Student: The target is TehB, a putative S-adenosyl-L-methionine-dependent methyltransferase from Alphaproteobacteria, possibly just one domain of it. The binder is a nanobody.

Target sequence: MPQDPFATLEKYSESPLFDQDSIPEALQRDHNTKPGVWGKICVSEGELIYLRDDRPAMIVTPEAPSIIYPQELHSVHPRGRVTFKVEFYRSKNPGDWA

Starting nanobody: EVQLVESGGGLVQAGGSLRLSCAASGSIAGMIITGWYRQAPGKQRVVVASIDRDGITTYSNSVKGRFTISRDNAKNTVYLQMNSLKPEDTAVYYCWLFDESPVFYWGQGTQVTVSS

This is the structural model for those sequences.
């Protein structure tokens, strides 16, 4: 990615905080976002495993948030005790919305 | 745009029960996940329960065995049955919905106060 994908985006939604017990099962199976919708996985404590079919598994930490790309199938899995949320972003220009 | 109205909160003695209701202004049948979170004064919002559109439930460890979440798609309503209440359950309880976009929706909350 030669450009910062978030430079033209605005946050429009965010989840509540989940932990290793409260994370819904649906997030632990393959799912994605609609066209034009980006996510940021924000861990506040612990570690979260972030899986995508076409990419190596990632460990998300408080120091290293991860990007959810539009339409990309992914899942997340607690690695022990963890607290996290997901922020969702889209174009600042309403004309670009799908 | 979905609006959510929580009800059923109140003051209850420890060991007691309350049933919270969350009425949605639109259909909840397509919502991937519905749930409840709570916020005590000075604390962060934490999820206590969720139920997905397939009926699979998830609970935080602090409420397992005491709380039961359910959803009634025909009435566009999500419920939280809270039994064996403890003073540490005192909080404002919010329902939340998660659609396919995704967008999170939540209401204005209902106060639950558990006295010892």
């Amino acid at each position: 990615m030669p450009q910062d994908p978030f430079a033209t985006l605005e946050k429009y939604s965010e989840s509540p905080l989940f932990d290793q017990d409260s994370i819904p099962e649906a997030l632990q199976r393959d799912h994605n976002t609609k066209p034009g919708v980006w996510g940021k996985i924000c861990v506040s404590e612990g570690e979260l495993i972030y899986l995508r079919d076409d990419r190596p598994a990632m460990i998300v930490t408080p120091e290293a948030p991860s990007i959810i790309y539009p339409q990309e199938l992914h899942s997340v899995h607690p690695r022990g005790r963890v607290t996290f949320k997901v922020e969702f972003y889209r174009s600042k220009n309403p004309g670009d919305w799908a | 745009e979905v609006q959510l109205v929580e009800s059923g909160g109140g003051l209850v003695q420890a060991g007691g029960s309350l049933r919270l209701s969350c009425a949605a202004s639109g259909s909840i049948a397509g919502m991937i996940i519905t749930g409840w979170y709570r916020q005590a004064p000075g604390k962060q919002r934490v999820v206590v329960a969720s139920i997905d559109r397939d009926g699979i439930t998830t609970y935080s460890n602090s409420v397992k065995g005491r709380f039961t979440i359910s959803r009634d798609n025909a009435k566009n309503t999500v419920y939280l049955q809270m039994n064996s209440l403890k003073p540490e359950d005192t909080a404002v309880y919010y329902c939340w919905l998660f659609d396919e976009s995704p967008v999170f929706y939540w209401g204005q909350g209902t106060q639950v106060t558990v006295s010892s």

Which site does it cover?

Tutor: It covers the target's strand from Tyr12 to Glu14, the loop from Ser15 to Pro24, a short helix from Glu25 to Leu27, loop residues around Lys34, and Phe88 on another strand. Numbering is sequential along each chain, with no antibody scheme. Every structure here, and every gain, loss or tie, is a computed estimate rather than a measurement. Each mutant is compared with the template, the best design up to that point.

Student: What does Ser50Tyr do in the nanobody's CDR2?

Tutor: It is computed to be strongly unfavorable. Ser50 only grazes the target's Ser22 and Pro24, and with tyrosine there the complex has no reliable predicted arrangement. The ring may be too large for the space beside that loop.

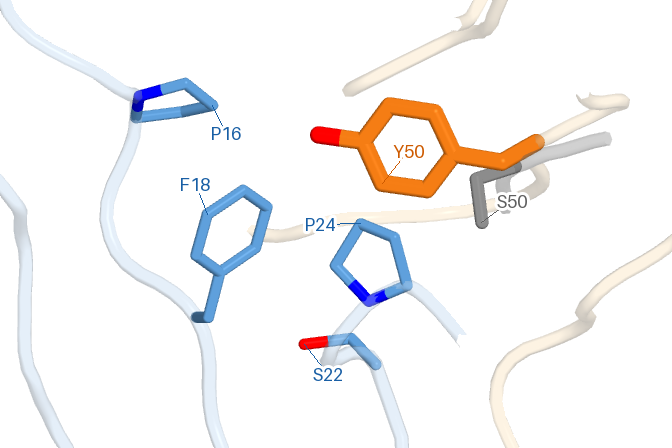
Ser50Tyr near target Pro16, Phe18, Ser22 and Pro24, with the old side chain gray, the new one orange and target residues blue. In every panel, a dashed line is a polar contact in that particular model; the description keeps to bonds found in a majority of the models.

Student: And a flexible, charged residue there, Ser50Arg?

Tutor: That is expected to hurt badly too. Serine's light touch on the target loop again gives way to an uncertain placement. Arginine can bend, but it is long, and its charge is costly to bury.

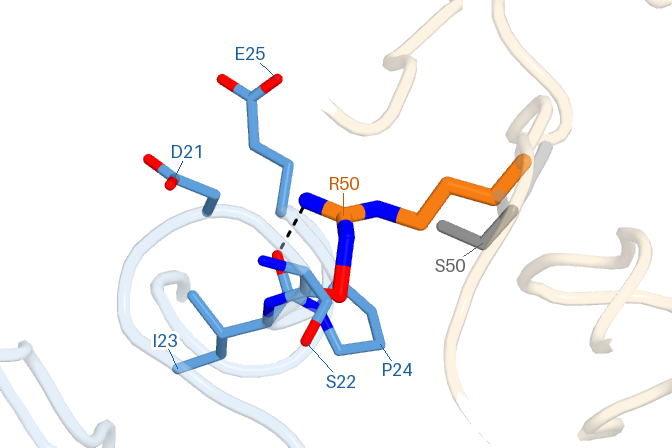
Ser50Arg beside the target stretch from Asp21 to Glu25.

Student: How about Glu100Ala, in CDR3?

Tutor: It is computed to be about neutral, so the template stays. Glu100 merely brushes the target's Lys34, and alanine brushes Lys34 and Asn32. The binder's Trp96 gains contact with target Pro16, to no net benefit. The glutamate seems to contribute little.

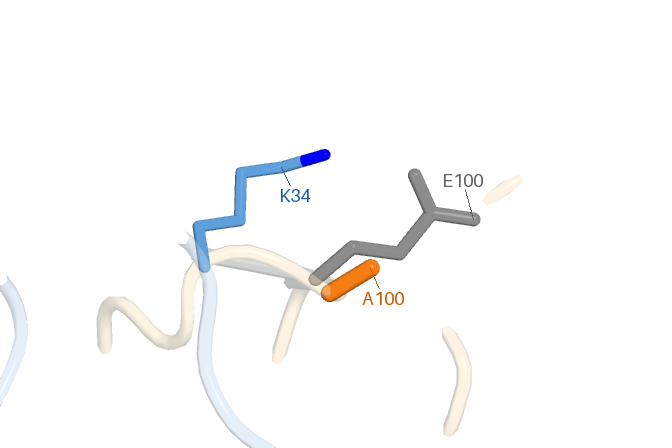
Glu100Ala next to target Lys34.

Student: What about Ser50Met, which is flexible and uncharged?

Tutor: This mutant is also computed to be highly unfavorable, with no trustworthy pose. Aromatic, charged and nonpolar replacements all fare alike, so their shared bulk is the likeliest problem beside the target's Ser22 and Pro24.

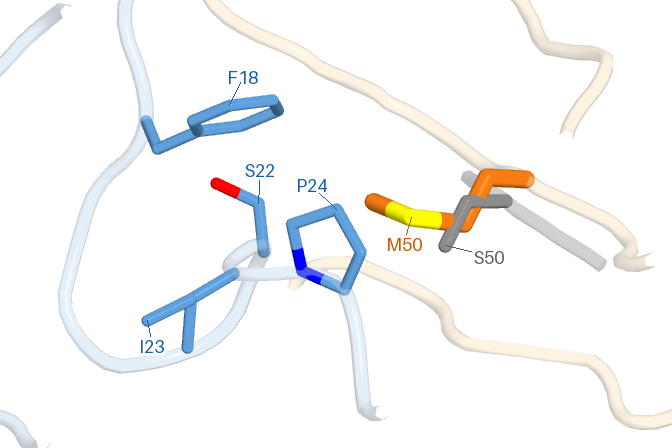
Ser50Met with target Phe18, Ser22, Ile23 and Pro24.

Student: Does shortening the CDR3 acid, Glu100Asp, matter?

Tutor: It is expected to make little difference, and is not kept. Aspartate forms a salt bridge with the target's Lys34, which glutamate hardly reached. An ion pair open to water often earns little, since both charges are already well solvated, and that may apply here.

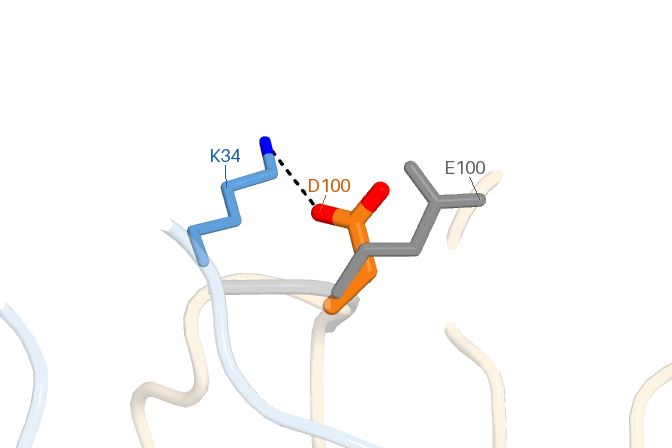
Glu100Asp and target Lys34.

Student: What happens next door, with Ser101Arg?

Tutor: That mutation is expected to help, and the mutant becomes the template. The backbone hydrogen bond to the target's Lys34 survives, and arginine now also lies against that lysine. Both are positive, but their long hydrocarbon stems can pack while the tips point apart. Elsewhere, framework Arg45 gains a salt bridge to target Glu14, and the binder's Ile33 loses contact with target Leu27, so the benefit may not be purely local.

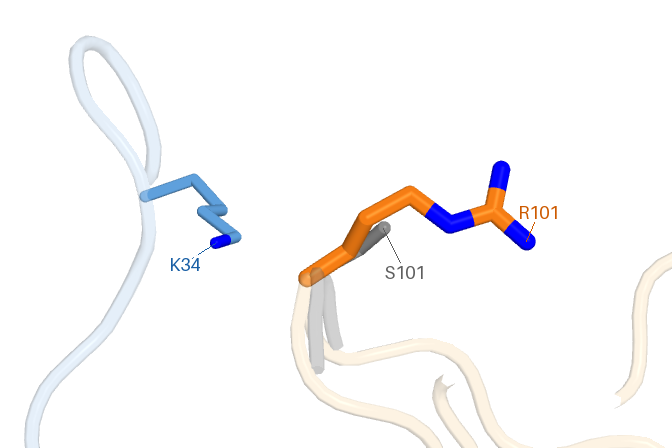
Ser101Arg alongside target Lys34.

Student: With Arg101 in place, how does Thr58Ile fare in CDR2?

Tutor: It is computed to be very unfavorable. In this template, Thr58 hydrogen-bonds to the backbone of the target's Ser22 and rests on Pro24. Isoleucine contacts both residues but has no hydroxyl for that bond. The binder's Trp106 gains contact with target Ser15 and Pro16, while the Arg45 salt bridge disappears. A small polar residue seems to suit this loop better.

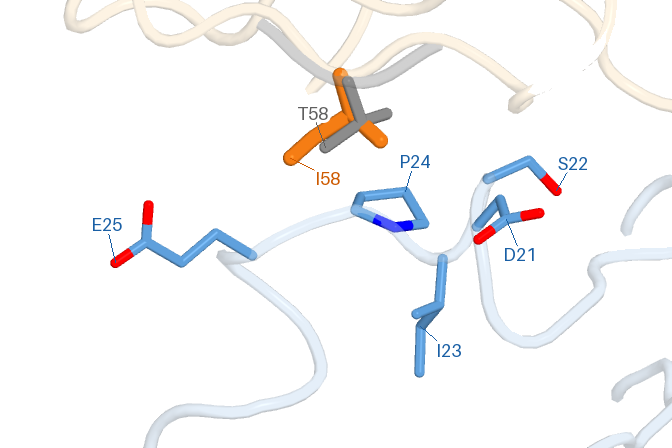
Thr58Ile beside target Asp21, Ser22, Ile23, Pro24 and Glu25.

Student: And Pro102Leu, in CDR3?

Tutor: It is expected to hurt. Pro102 sits against the target's Thr33 and Phe88, with its backbone hydrogen-bonded to Tyr12. Leucine keeps that packing and reaches Val37 as well, but the hydrogen bond goes. Proline's rigid ring probably holds the loop in the shape that makes the bond.

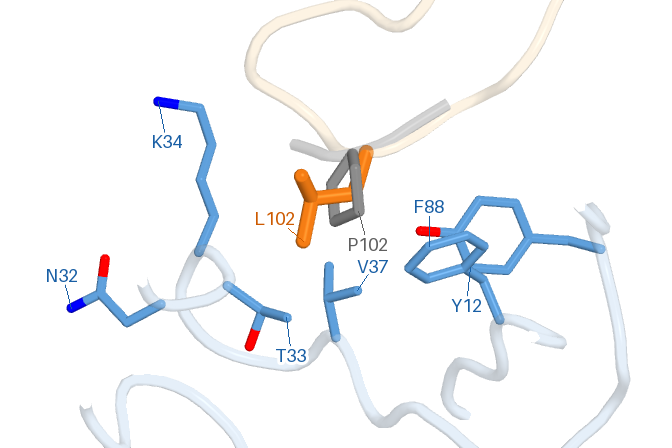
Pro102Leu among target Tyr12, Thr33, Val37 and Phe88.

Student: What does Asp52Phe do in CDR2?

Tutor: The computed effect is strongly unfavorable. Asp52 lies at the fringe of the target's Ala26 and Arg29, and with phenylalanine the nanobody cannot be placed with confidence. Crowding near the helix, or loss of a negative charge near Arg29, could be responsible.

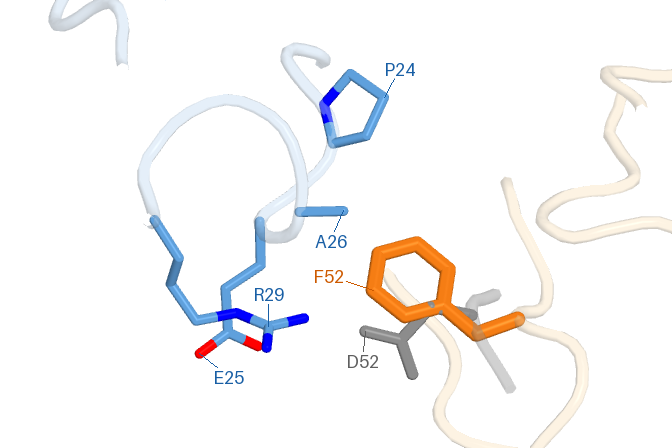
Asp52Phe near target Pro24, Glu25, Ala26 and Arg29.

Student: What about Ser50Tyr on the template that carries Arg101?

Tutor: Once more it is expected to hurt severely. Serine still just skims the target's Ser22 and Pro24, and tyrosine still leaves the pose unresolved. The CDR3 change apparently makes no extra room here.

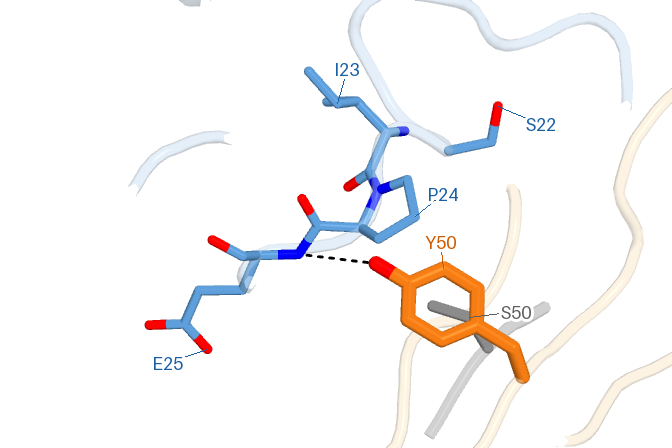
Ser50Tyr with target Ser22, Ile23, Pro24 and Glu25.

Student: And a smaller residue at position 52, Asp52Ser?

Tutor: That is computed to be unfavorable, though less so than phenylalanine. Serine makes no lasting contact with the target. The binder's Asp54 picks up a salt bridge to target Arg29, while Arg45 loses its own to Glu14. Since a small replacement also loses ground, size cannot be the whole story. Aspartate may matter for its charge or for shaping CDR2, though its faint contacts do not settle which.

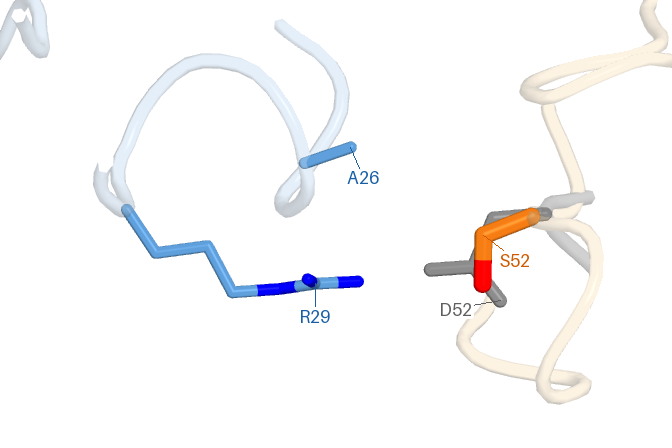
Asp52Ser near target Ala26 and Arg29.

Student: Back in CDR3, how does Phe104Gln do?

Tutor: It is expected to hurt a great deal. Phe104 nestles among the target's Glu14, Ser15, Pro16, Phe18 and Phe88, and its backbone hydrogen-bonds to Ser13. With glutamine, no dependable complex emerges. A flexible amide is presumably a poor substitute for a flat ring against proline and aromatic side chains.

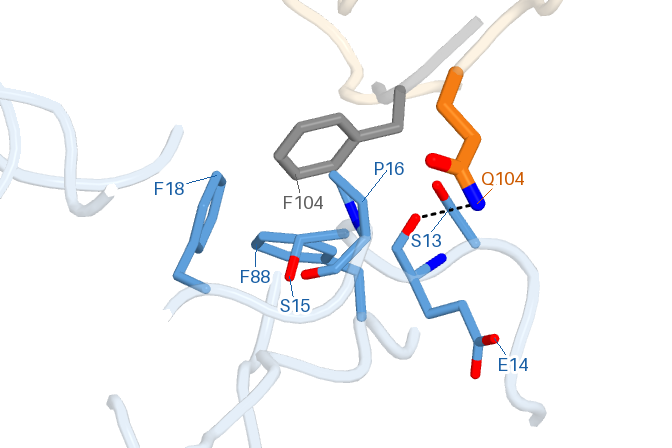
Phe104Gln amid target Ser13 to Pro16, Phe18 and Phe88.

Student: And Phe104Tyr?

Tutor: This one is computed to be favorable and joins Arg101 in the template. Tyrosine preserves the ring's packing and the backbone bond to the target's Ser13. The binder's Ile33 regains target Leu27, and Trp106 meets target Glu14. No hydrogen bond shows up for the new hydroxyl, so the gain may come from slightly different seating of the nanobody.

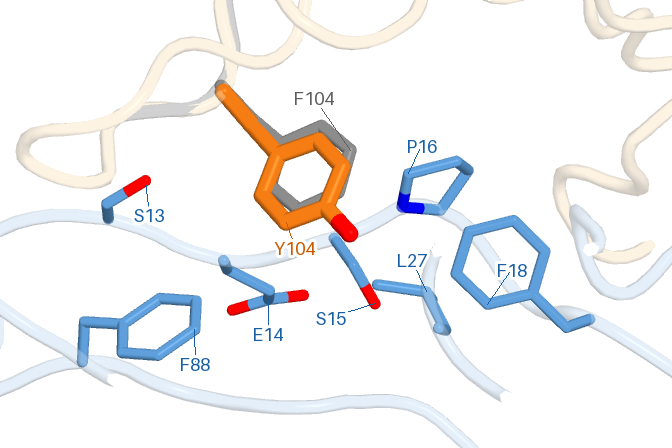
Phe104Tyr amid target Ser13 to Pro16, Phe18, Leu27 and Phe88.

Student: What about a ring at position 58, Thr58Phe?

Tutor: It is computed to be sharply unfavorable. Threonine's hydrogen bond to the target's Ser22 backbone and its contact with Pro24 give way to an indeterminate pose. Like isoleucine, phenylalanine is bigger and lacks a hydroxyl, and either difference could matter.

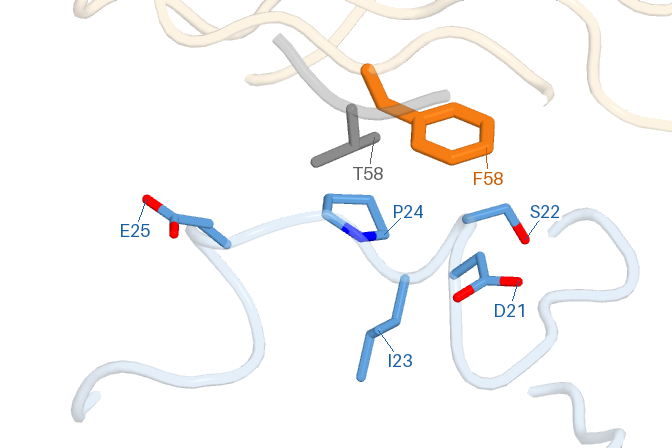
Thr58Phe beside the target stretch from Asp21 to Glu25.

Student: What does Phe98Leu do in CDR3?

Tutor: It is expected to help, and it is carried forward. Phe98 leans on the target's Leu27 and Phe88, whereas leucine has no persistent target contact. The binder's Thr58 trades its hydrogen bond and its Pro24 contact for packing on target Ser22. Arg101 settles against target Lys34 again, and Tyr104 loses target Phe18. These contacts do not explain the gain, though a smaller side chain might let CDR3 sit more comfortably. They do suggest that the Thr58 hydrogen bond is dispensable.

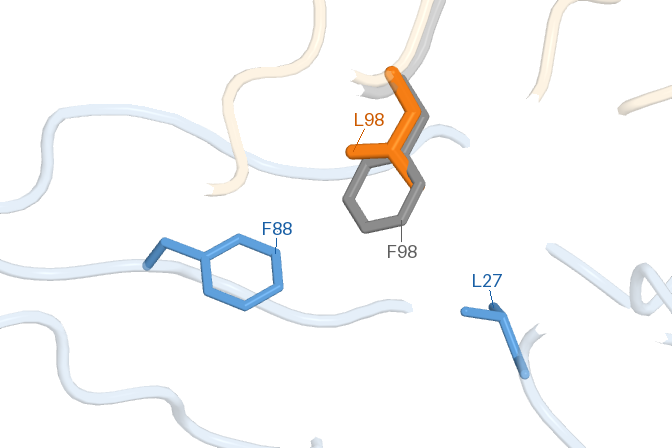
Phe98Leu near target Leu27 and Phe88.

Student: How about Val103Thr, in the same loop?

Tutor: The mutation is computed to be favorable, so the template now includes Thr103. Valine packs against the target's Tyr12, while threonine only skims Tyr12 and Ser13, and the binder's Arg101 takes up contact with Tyr12. Threonine keeps valine's branched shape but is more polar, which may suit a partly exposed spot along the target strand.

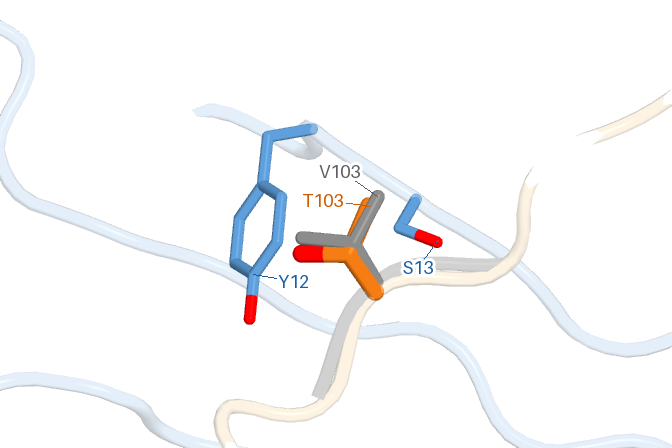
Val103Thr beside target Tyr12 and Ser13.

Student: And Tyr59Leu, at the end of CDR2?

Tutor: No real change is expected, and Tyr59 stays. Tyrosine is only marginally in contact with the target's Asp21 and Ser22, and leucine with Asp21 alone. The position seems too peripheral for this swap to matter.

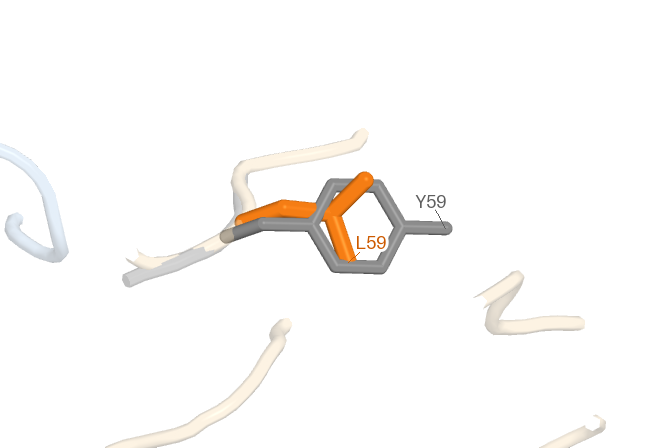
Tyr59Leu, with no target residue close enough to be drawn.

Student: What happens in CDR1 with Ile33Tyr?

Tutor: That is expected to hurt considerably. Ile33 fits against the target's Pro24, Ala26 and Leu27. Tyrosine keeps Pro24 and Ala26 and adds hydrogen bonds to the backbone of Glu25 and Ala26, but it loses Leu27, and the binder's Ile56 comes off target Glu25. The new bonds apparently cannot repay the loss of a compact nonpolar fit at the helix.

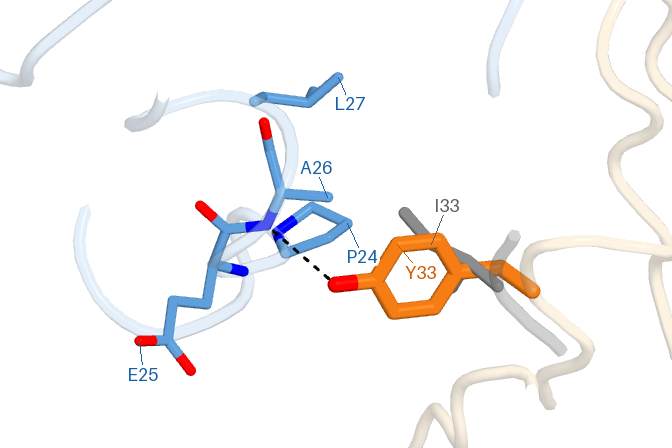
Ile33Tyr against target Pro24, Glu25, Ala26 and Leu27.

Student: And Pro102Arg?

Tutor: It is computed to be heavily unfavorable. Arginine keeps the packing on the target's Thr33 and Phe88, reaches Val37, and hydrogen-bonds to Ser13 and the backbone of Asn32. However, proline's bond to Tyr12 is lost. Arg101 bonds to Tyr12 through its backbone instead, giving up its packing there and its backbone bond to target Lys34, and Thr58 gains a bond to the target's Glu25 backbone. As with leucine, removing proline seems to disturb how CDR3 lines up, so the template stays.

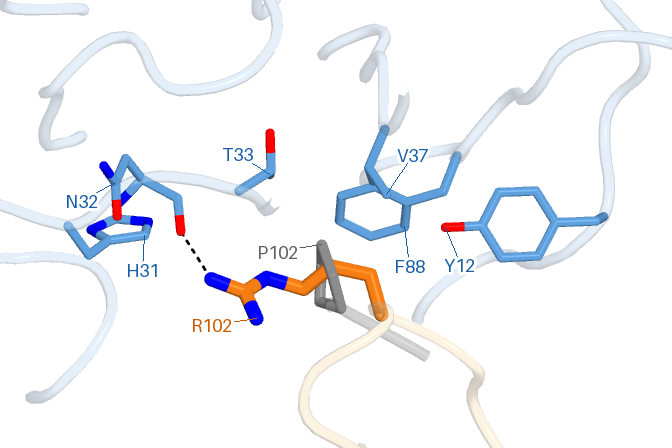
Pro102Arg among target Tyr12, His31, Asn32, Thr33, Val37 and Phe88.

Student: Which design is best overall?

Tutor: The Phe98Leu/Ser101Arg/Val103Thr/Phe104Tyr mutant, with all its changes in CDR3. It is computed to be far more favorable than the starting nanobody, and its interface is predicted with confidence.

Final sequence: EVQLVESGGGLVQAGGSLRLSCAASGSIAGMIITGWYRQAPGKQRVVVASIDRDGITTYSNSVKGRFTISRDNAKNTVYLQMNSLKPEDTAVYYCWLLDERPTYYWGQGTQVTVSS

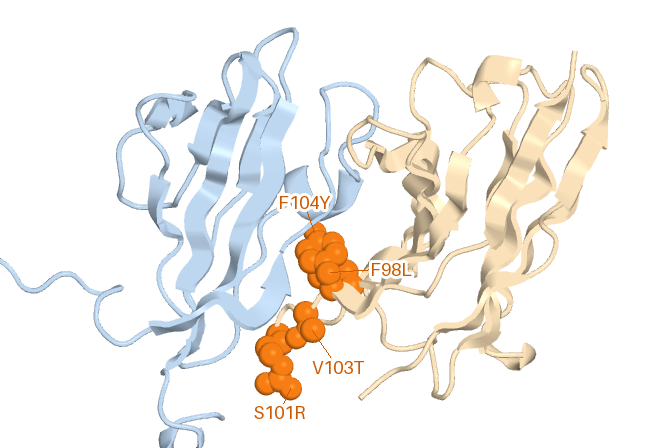
The whole final complex, with the target pale blue, the binder pale orange and the side chains that differ from the start as orange spheres.

Student: So what does this target want from a binder?

Tutor: The predictions favor a CDR3 held by backbone hydrogen bonds from Arg101 to the target's Lys34, Pro102 to Tyr12, and Tyr104 to Ser13. They favor arginine's long side chain at 101, rigid proline at 102, and an aromatic ring at 104 against target Pro16 and Phe88, with tyrosine ahead of phenylalanine. Leucine is preferred to phenylalanine at 98, and threonine to valine at 103.

Around that core, the binder's Val47, Trp96 and Trp106 supply largely nonpolar surface for the target loop around Pro16, although those positions are not varied here. A compact hydrophobic residue at 33 suits the target's Pro24, Ala26 and Leu27. In CDR2, the predictions favor keeping small, polar Ser50 and Thr58 and acidic Asp52, while positions 59 and 100 tolerate the swaps tried.

They disfavor bulk facing the target stretch from Ser22 to Ala26, losing the ring at 104, and replacing Pro102. An added hydrogen bond or salt bridge does not by itself improve predicted binding, least of all when it disturbs the existing fit.